Biochemist: The target is a putative endonuclease: MPEIAYVYIMASTFQVLYIGITTHIEQRVTQHKEAKDPDSFTARYKVNKLVYYEEFAWITNAIAREKQLKRWSRIKKIRLIVAMNPTWQDLSADWGKPFPLLTPTK

The starting design is a 78-residue minibinder: MLTEKQLKILKKISQEEDGLEERELPDGYVAFLNLVEEEREEISDDLAKLFGAKYENDAFPFKDKEDFDAFVEAVRNA

Predicted structure:
């Protein structure tokens, strides 16, 4: 059975970007926020806001999309993010809490 | 020392409206160059080494303002 896969973009307050792929997006994003590896890129630059993600029914499609996004220039990636999330809200702000909200509105 | 191909990439970046971005961070500085993958592969490691930075993702981070300013000036004057 296909497992749902996600391609996602994390950002810092200063828009330092990180692109990743996962089948467990809530766990993976929480790991970024906890900064368990202090030498990781996301820990060093506080890249802990989830600003964009896409869902895929097939991991092979998610892999292809991740590679495509990593090839893009920074400005092209920013345009993709802004189209869905113009205020750069953390789409995961309530993840890992007892009272999660629905998906972000901005 | 940068190659002619690398210098052409920097000249393109210096001429683009959003080719270079500068950000001050709480503990340092970061520059972003608006590079596509092929350009990143061609120039990023050598450019980072020349200025004592470590290229990661889209970013050239610096802790020292003098090093950051030298990097920014070199890109702008390419």

Where do they meet?

Structural biologist: All structures and binding effects here are computed, not measured. The target offers a largely hydrophobic patch, including Phe14, Val16, Phe41 and Tyr45, and a basic stretch from Lys70 to Lys77. The binder meets the patch with strands and loops, and the basic stretch with acidic side chains and hydrogen bonds.

Biochemist: Good or bad for binding: p.Phe32Tyr with p.Val36Lys?

Structural biologist: Very bad, as predicted. Binder Phe32 rests against target Val16 and Arg74, and binder Val36 against target Ser73. The variant has no reliable placement; the added hydroxyl or the positive charge near a basic surface could be responsible.

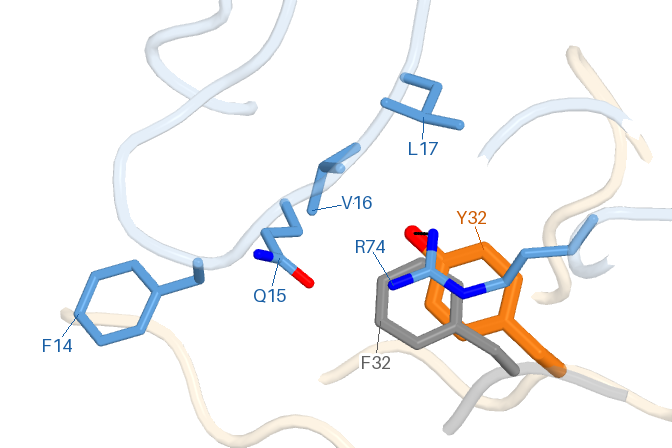
Binder p.Phe32Tyr, old side chain gray and new orange, with target Phe14, Val16 and Arg74 in blue. The close-ups each come from a single predicted structure, whose polar contacts are dashed; the text counts only contacts that most of the models share.

Biochemist: Which direction does affinity move with p.Leu35Phe?

Structural biologist: Downward, in the prediction. This binder loop leucine only grazes target Trp72, Ser73 and Arg74. The variant's position is uncertain, and such marginal contacts don't explain the loss.

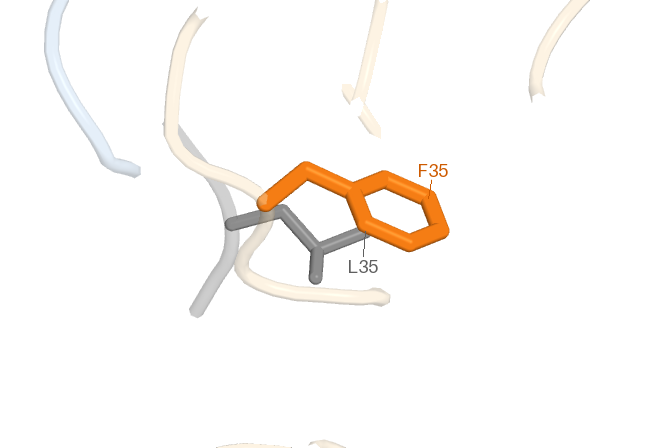
Binder p.Leu35Phe, with no target residue close enough to draw.

Biochemist: Would p.Asp18Gly with p.Glu56Trp be preferred over the best design so far?

Structural biologist: No, the start is predicted to bind far better. Binder Asp18 touches target Ile75, while binder Glu56 lies against target Phe41 and pairs with target Arg44. Tryptophan cannot keep that salt bridge, perhaps one reason no dependable arrangement emerges.

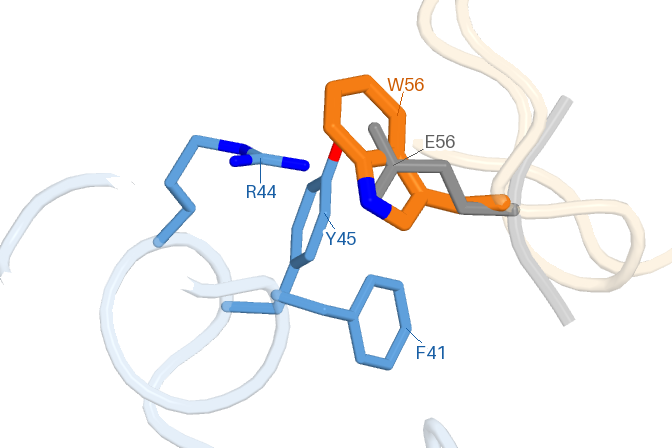
Binder p.Glu56Trp, laid onto the earlier pose, with target Phe41, Arg44 and Tyr45.

Biochemist: Is p.Phe32Ala good or bad?

Structural biologist: Very bad for predicted binding. Alanine removes the ring that reaches from the binder's second strand to target Val16 and Arg74. The docking becomes uncertain, suggesting that this bulk helps seat the binder.

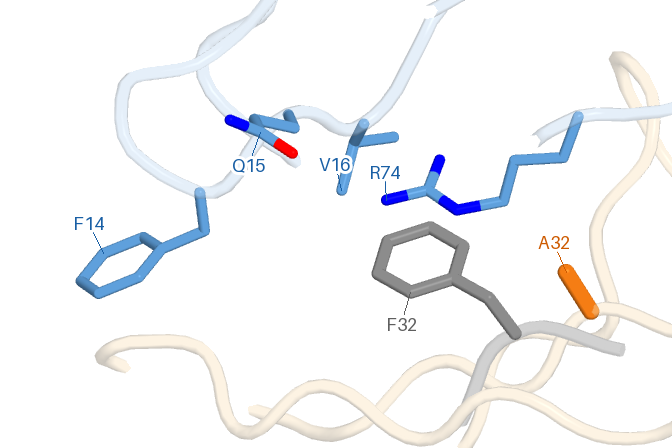
Binder p.Phe32Ala with target Val16 and Arg74.

Biochemist: Where does affinity go with p.Leu25Arg and p.Glu37Gly?

Structural biologist: Sharply downward, as modelled, with no clear binding mode. Binder Leu25 covers target Phe14, and binder Glu37 makes a backbone-to-backbone hydrogen bond with target Arg71. Arginine may spoil the hydrophobic contact, or glycine may loosen the binder's second helix.

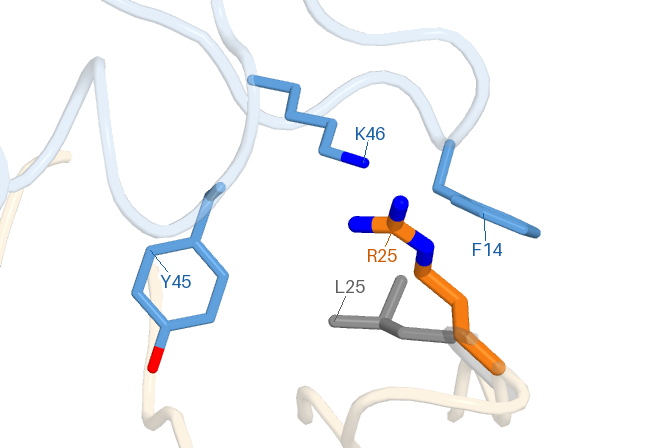
Binder p.Leu25Arg with target Phe14, Tyr45 and Lys46.

Biochemist: Would p.Glu37Met with p.Asp58Lys be preferred?

Structural biologist: No, its expected binding is far weaker and its placement unresolved. Binder Glu37 leans on target Arg71, and binder Asp58 forms a salt bridge from a loop to target Lys77. Lysine would plausibly turn that attraction into repulsion, though methionine may also hurt.

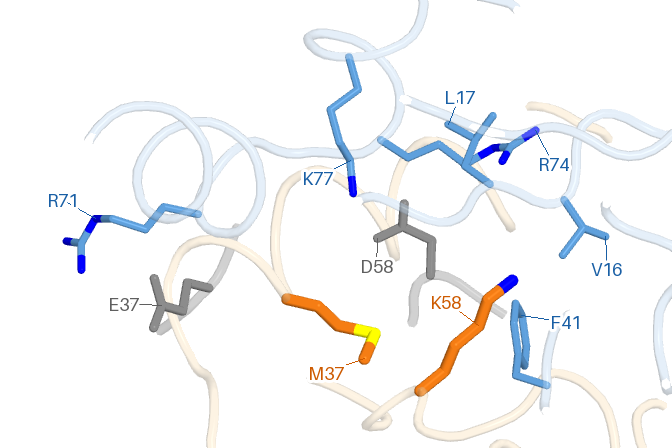
Binder p.Asp58Lys and p.Glu37Met, laid onto the earlier pose, with target Arg71, Arg74 and Lys77.

Biochemist: Good or bad: p.Glu21Asp with p.Arg40Gln?

Structural biologist: Very bad, by the prediction, which cannot place it securely. Binder Glu21 pairs with target Arg74, and binder Arg40 hydrogen-bonds to the backbone of target Lys70, Arg71 and Trp72. Both replacements are shorter and may not reach.

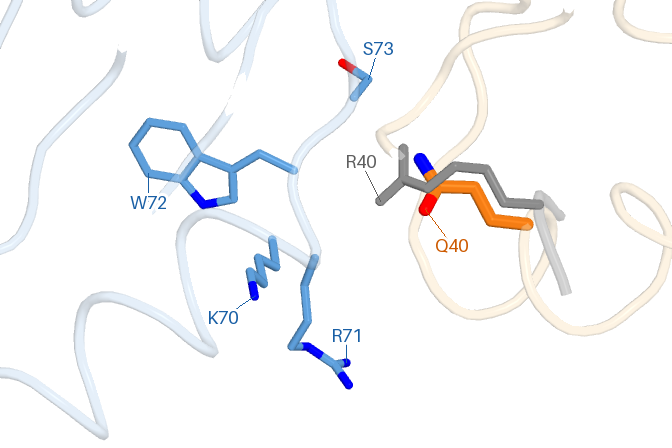
Binder p.Arg40Gln with target Lys70, Arg71 and Trp72.

Biochemist: Which way does affinity move with p.Glu21Gln and p.Arg40Lys?

Structural biologist: Downward, as computed, without a trustworthy pose. Glutamine lacks the charge that attracts target Arg74. Lysine stays positive, but probably cannot reproduce arginine's spread of hydrogen bonds to the target backbone.

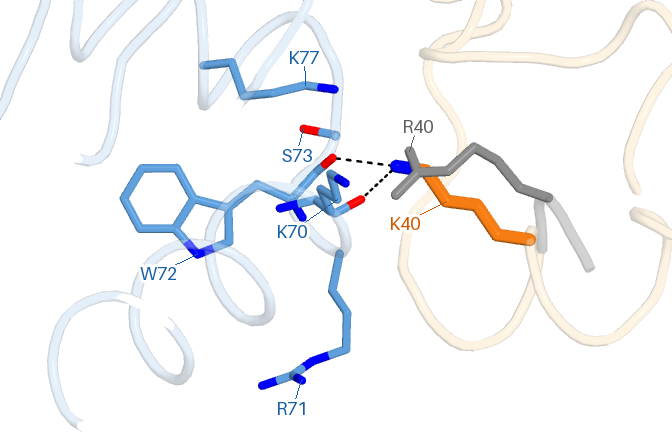
Binder p.Arg40Lys with target Lys70, Arg71, Trp72 and Lys77.

Biochemist: Would p.Glu21Gln with p.Arg40Phe beat the best design so far?

Structural biologist: No, predicted binding is far worse, again with uncertain geometry. Phenylalanine's ring cannot donate arginine's hydrogen bonds. Since the previous variant shares the glutamine, lysine appears the less damaging replacement at binder position 40.

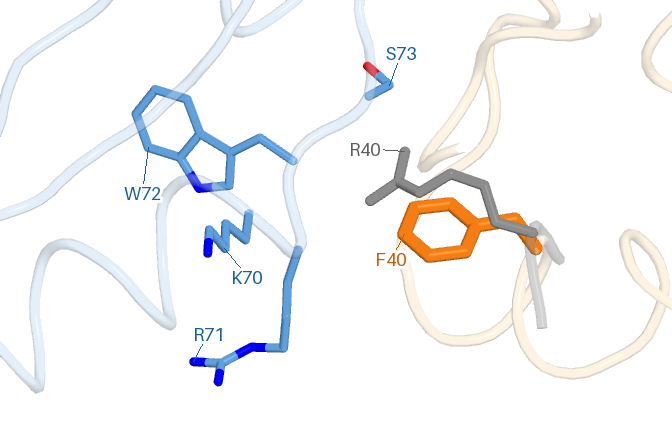
Binder p.Arg40Phe with target Lys70, Arg71 and Trp72.

Biochemist: Are p.Asn34Asp and p.Leu35Gly together good or bad?

Structural biologist: Very bad for modelled binding, leaving no convincing complex. Binder Asn34 hydrogen-bonds to target Ser73 and the backbone of target Arg74 and Ile75. Aspartate loses the amide donor, while glycine next door may make the loop too flexible.

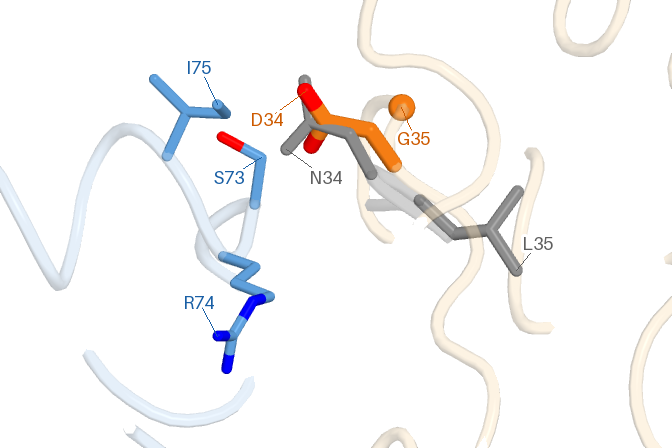
Binder p.Asn34Asp and p.Leu35Gly with target Ser73, Arg74 and Ile75.

Biochemist: Where does p.Glu21Met take affinity?

Structural biologist: Steeply downward, in the prediction. Methionine cannot form the salt bridge from the binder's first strand to target Arg74, and the variant finds no definite seat. This lone mutation suggests that the charge pair matters.

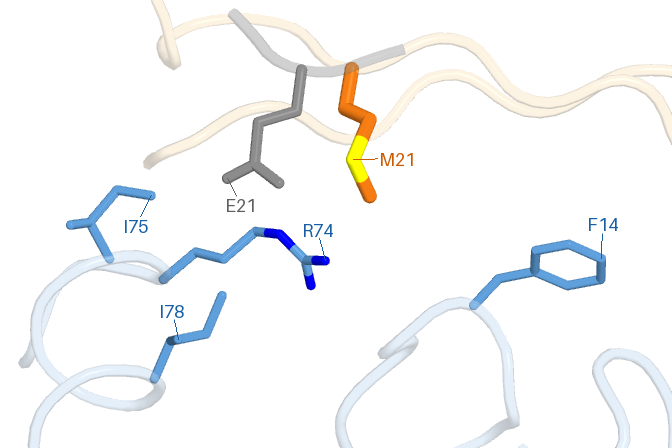
Binder p.Glu21Met with target Arg74, Ile75 and Ile78.

Biochemist: Would p.Arg23Asp with p.Asn57Val be preferred?

Structural biologist: No, the start is expected to bind far better. Binder Arg23 sits near the like-charged target Arg74, and binder Asn57 touches target Phe41. Reversing the charge might seem helpful, but with no credible pose, the contacts leave this loss unexplained.

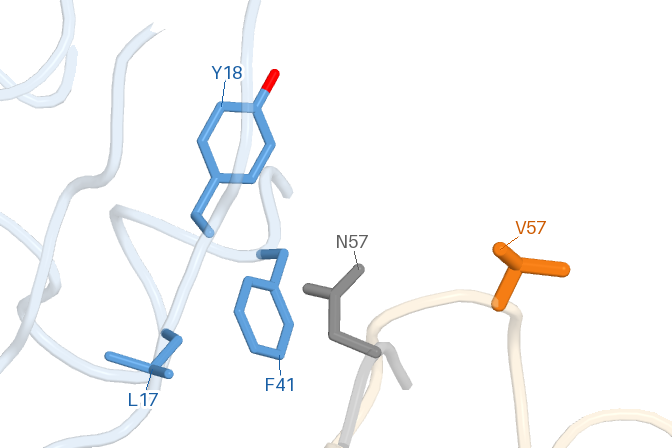
Binder p.Asn57Val, laid onto the earlier pose, with target Leu17, Tyr18 and Phe41.

Biochemist: Good or bad for binding: p.Lys54Glu with p.Pro61Phe?

Structural biologist: Very good, as predicted, and both are carried forward. Binder Lys54, on the third strand, has no lasting target contact; glutamate forms a salt bridge with target Arg44, and both touches and hydrogen-bonds to target Tyr45. On the fourth strand, binder Pro61 meets only target Tyr45, whereas phenylalanine also reaches target Val16 and Phe41. Charge pairing and fuller hydrophobic coverage may both contribute, but their effects aren't separated.

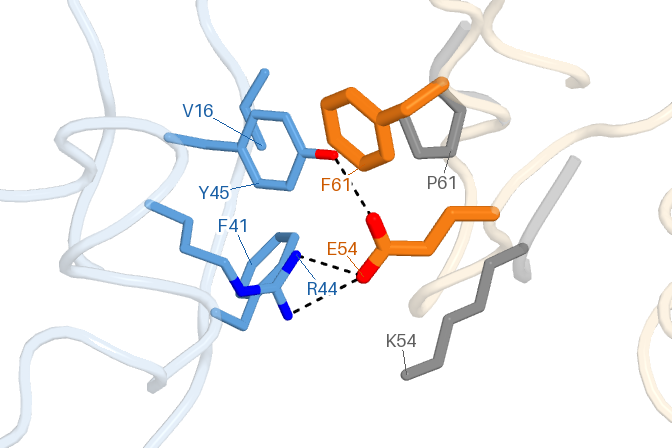
Binder p.Pro61Phe and p.Lys54Glu with target Val16, Phe41, Arg44 and Tyr45.

Biochemist: From that design, which direction does affinity move with p.Arg23Gly and p.Pro26Asp?

Structural biologist: Far downward, as computed, and the placement becomes doubtful. Binder Arg23 neighbors target Arg74, and binder Pro26 rests on target Phe14. Glycine may weaken the strand, while aspartate is a poor partner for an aromatic ring.

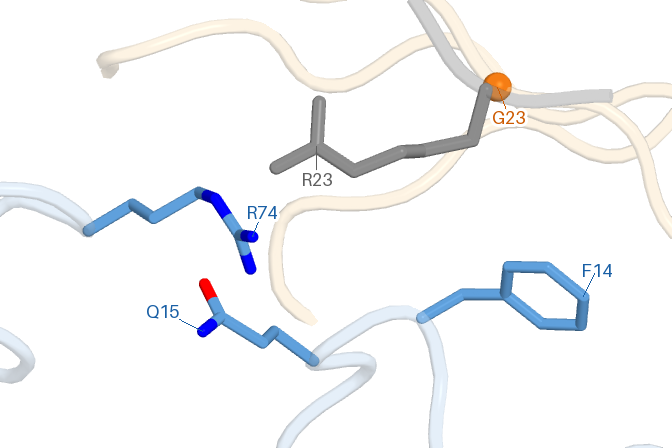
Binder p.Arg23Gly with target Phe14, Gln15 and Arg74.

Biochemist: Would p.Phe32Trp with p.Glu56Val be preferred over the best design so far?

Structural biologist: No; neither design is predicted to bind noticeably better, so these mutations aren't kept. Tryptophan preserves the contacts with target Val16 and Arg74, and valine that with target Phe41. Binder Glu56 has no steady salt bridge in this background, which may make it easier to replace.

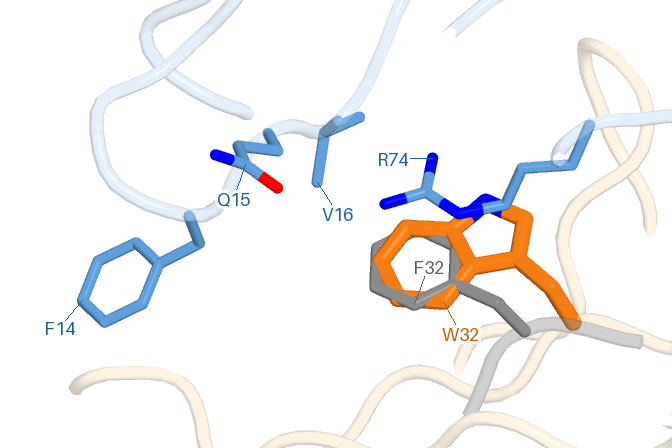
Binder p.Phe32Trp with target Val16 and Arg74.

Biochemist: Good or bad: p.Arg23Leu with p.Glu37Ala?

Structural biologist: Very bad for expected binding, with no settled orientation. Leucine removes a positive charge near target Arg74, and alanine trims the side chain beside target Arg71. Any relief from repulsion is apparently outweighed, though either mutation could be responsible.

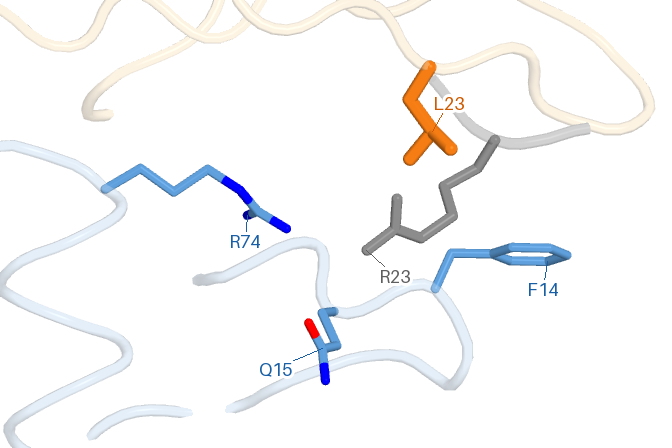
Binder p.Arg23Leu with target Phe14, Gln15 and Arg74.

Biochemist: Which way does affinity go with p.Val36Ala?

Structural biologist: Sharply downward, in the model. Binder Val36 fits against target Ser73, whereas alanine merely brushes target Arg71 and Ser73. The loop seems to need valine's extra bulk for a close fit.

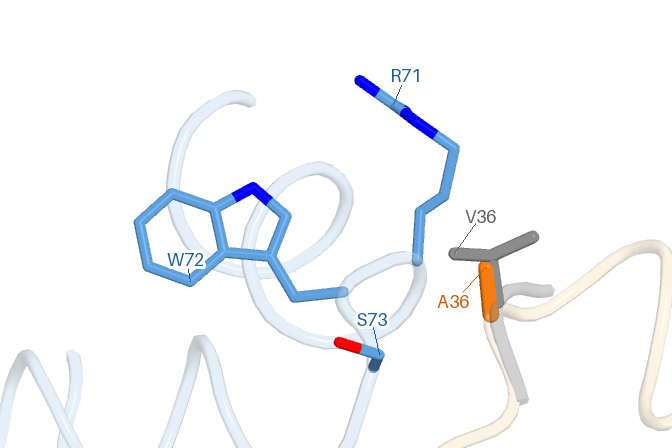
Binder p.Val36Ala with target Arg71, Trp72 and Ser73.

Biochemist: Would p.Leu50Gln with p.Phe51Tyr be preferred?

Structural biologist: Yes, it is predicted to bind better, and both mutations stay. They make the binder's second helix more polar, but neither position holds a target contact before or after, so contacts don't explain the gain.

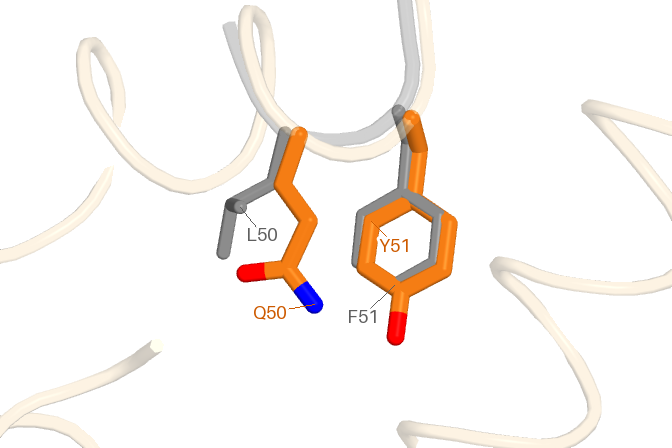
Binder p.Leu50Gln and p.Phe51Tyr, with no target residue close enough to draw.

Biochemist: Good or bad for binding: p.Ser44Ala?

Structural biologist: Good, by the prediction, and it is kept. Neither side chain engages the target steadily, though alanine may stabilize the binder's second helix. Elsewhere, binder Arg23 gains contact with target Phe14, binder Asn57 regains target Phe41, and binder Glu56 recovers its salt bridge to target Arg44. Binder Asp58 loses contact with target Arg74. The effect looks indirect.

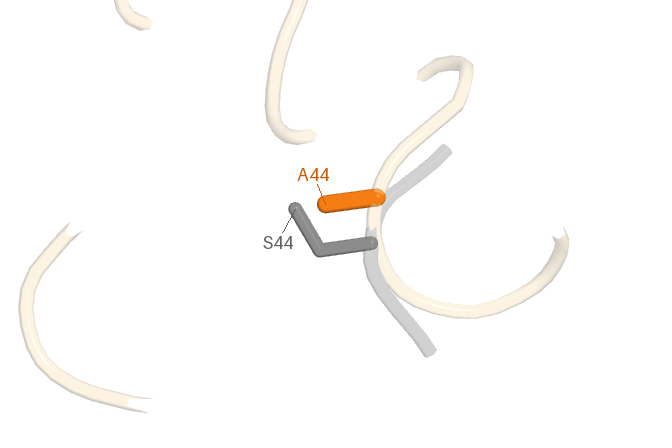
Binder p.Ser44Ala, with no target residue close enough to draw.

Biochemist: Which design is best overall?

Structural biologist: The one carrying p.Ser44Ala, p.Leu50Gln, p.Phe51Tyr, p.Lys54Glu and p.Pro61Phe. It has a confidently modelled interface and is predicted to bind far better than the start: MLTEKQLKILKKISQEEDGLEERELPDGYVAFLNLVEEEREEIADDLAKQYGAEYENDAFFFKDKEDFDAFVEAVRNA

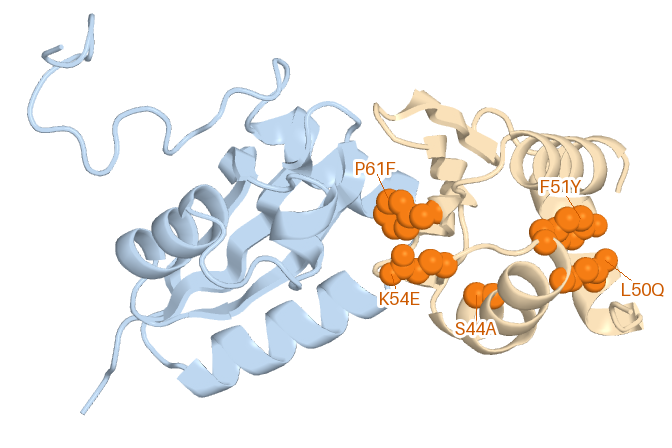
The final complex, target pale blue and binder pale orange, with side chains that differ from the start as orange spheres.

Biochemist: What does this target want from a binder?

Structural biologist: The predictions favor acids facing its basic residues: binder Glu21 at target Arg74, binder Glu54 at target Arg44, and binder Asp58 at target Lys77. They favor aromatic rings at binder positions 32 and 61 over the hydrophobic patch, with binder Leu25 and Pro26 covering target Phe14. Along the target's basic stretch, they favor binder Asn34, Glu37 and Arg40 for hydrogen bonds and binder Val36 for close fit. Away from the interface, they favor binder Ala44 and the Gln50 and Tyr51 pair.

They disfavor alanine at binder positions 32 and 36, methionine at 21, and phenylalanine at 35. Every variant replacing binder Arg23 also fares badly, despite the nearby like charge. That warning, like most of these preferences, rests on paired mutations and is less certain than the lessons from single ones.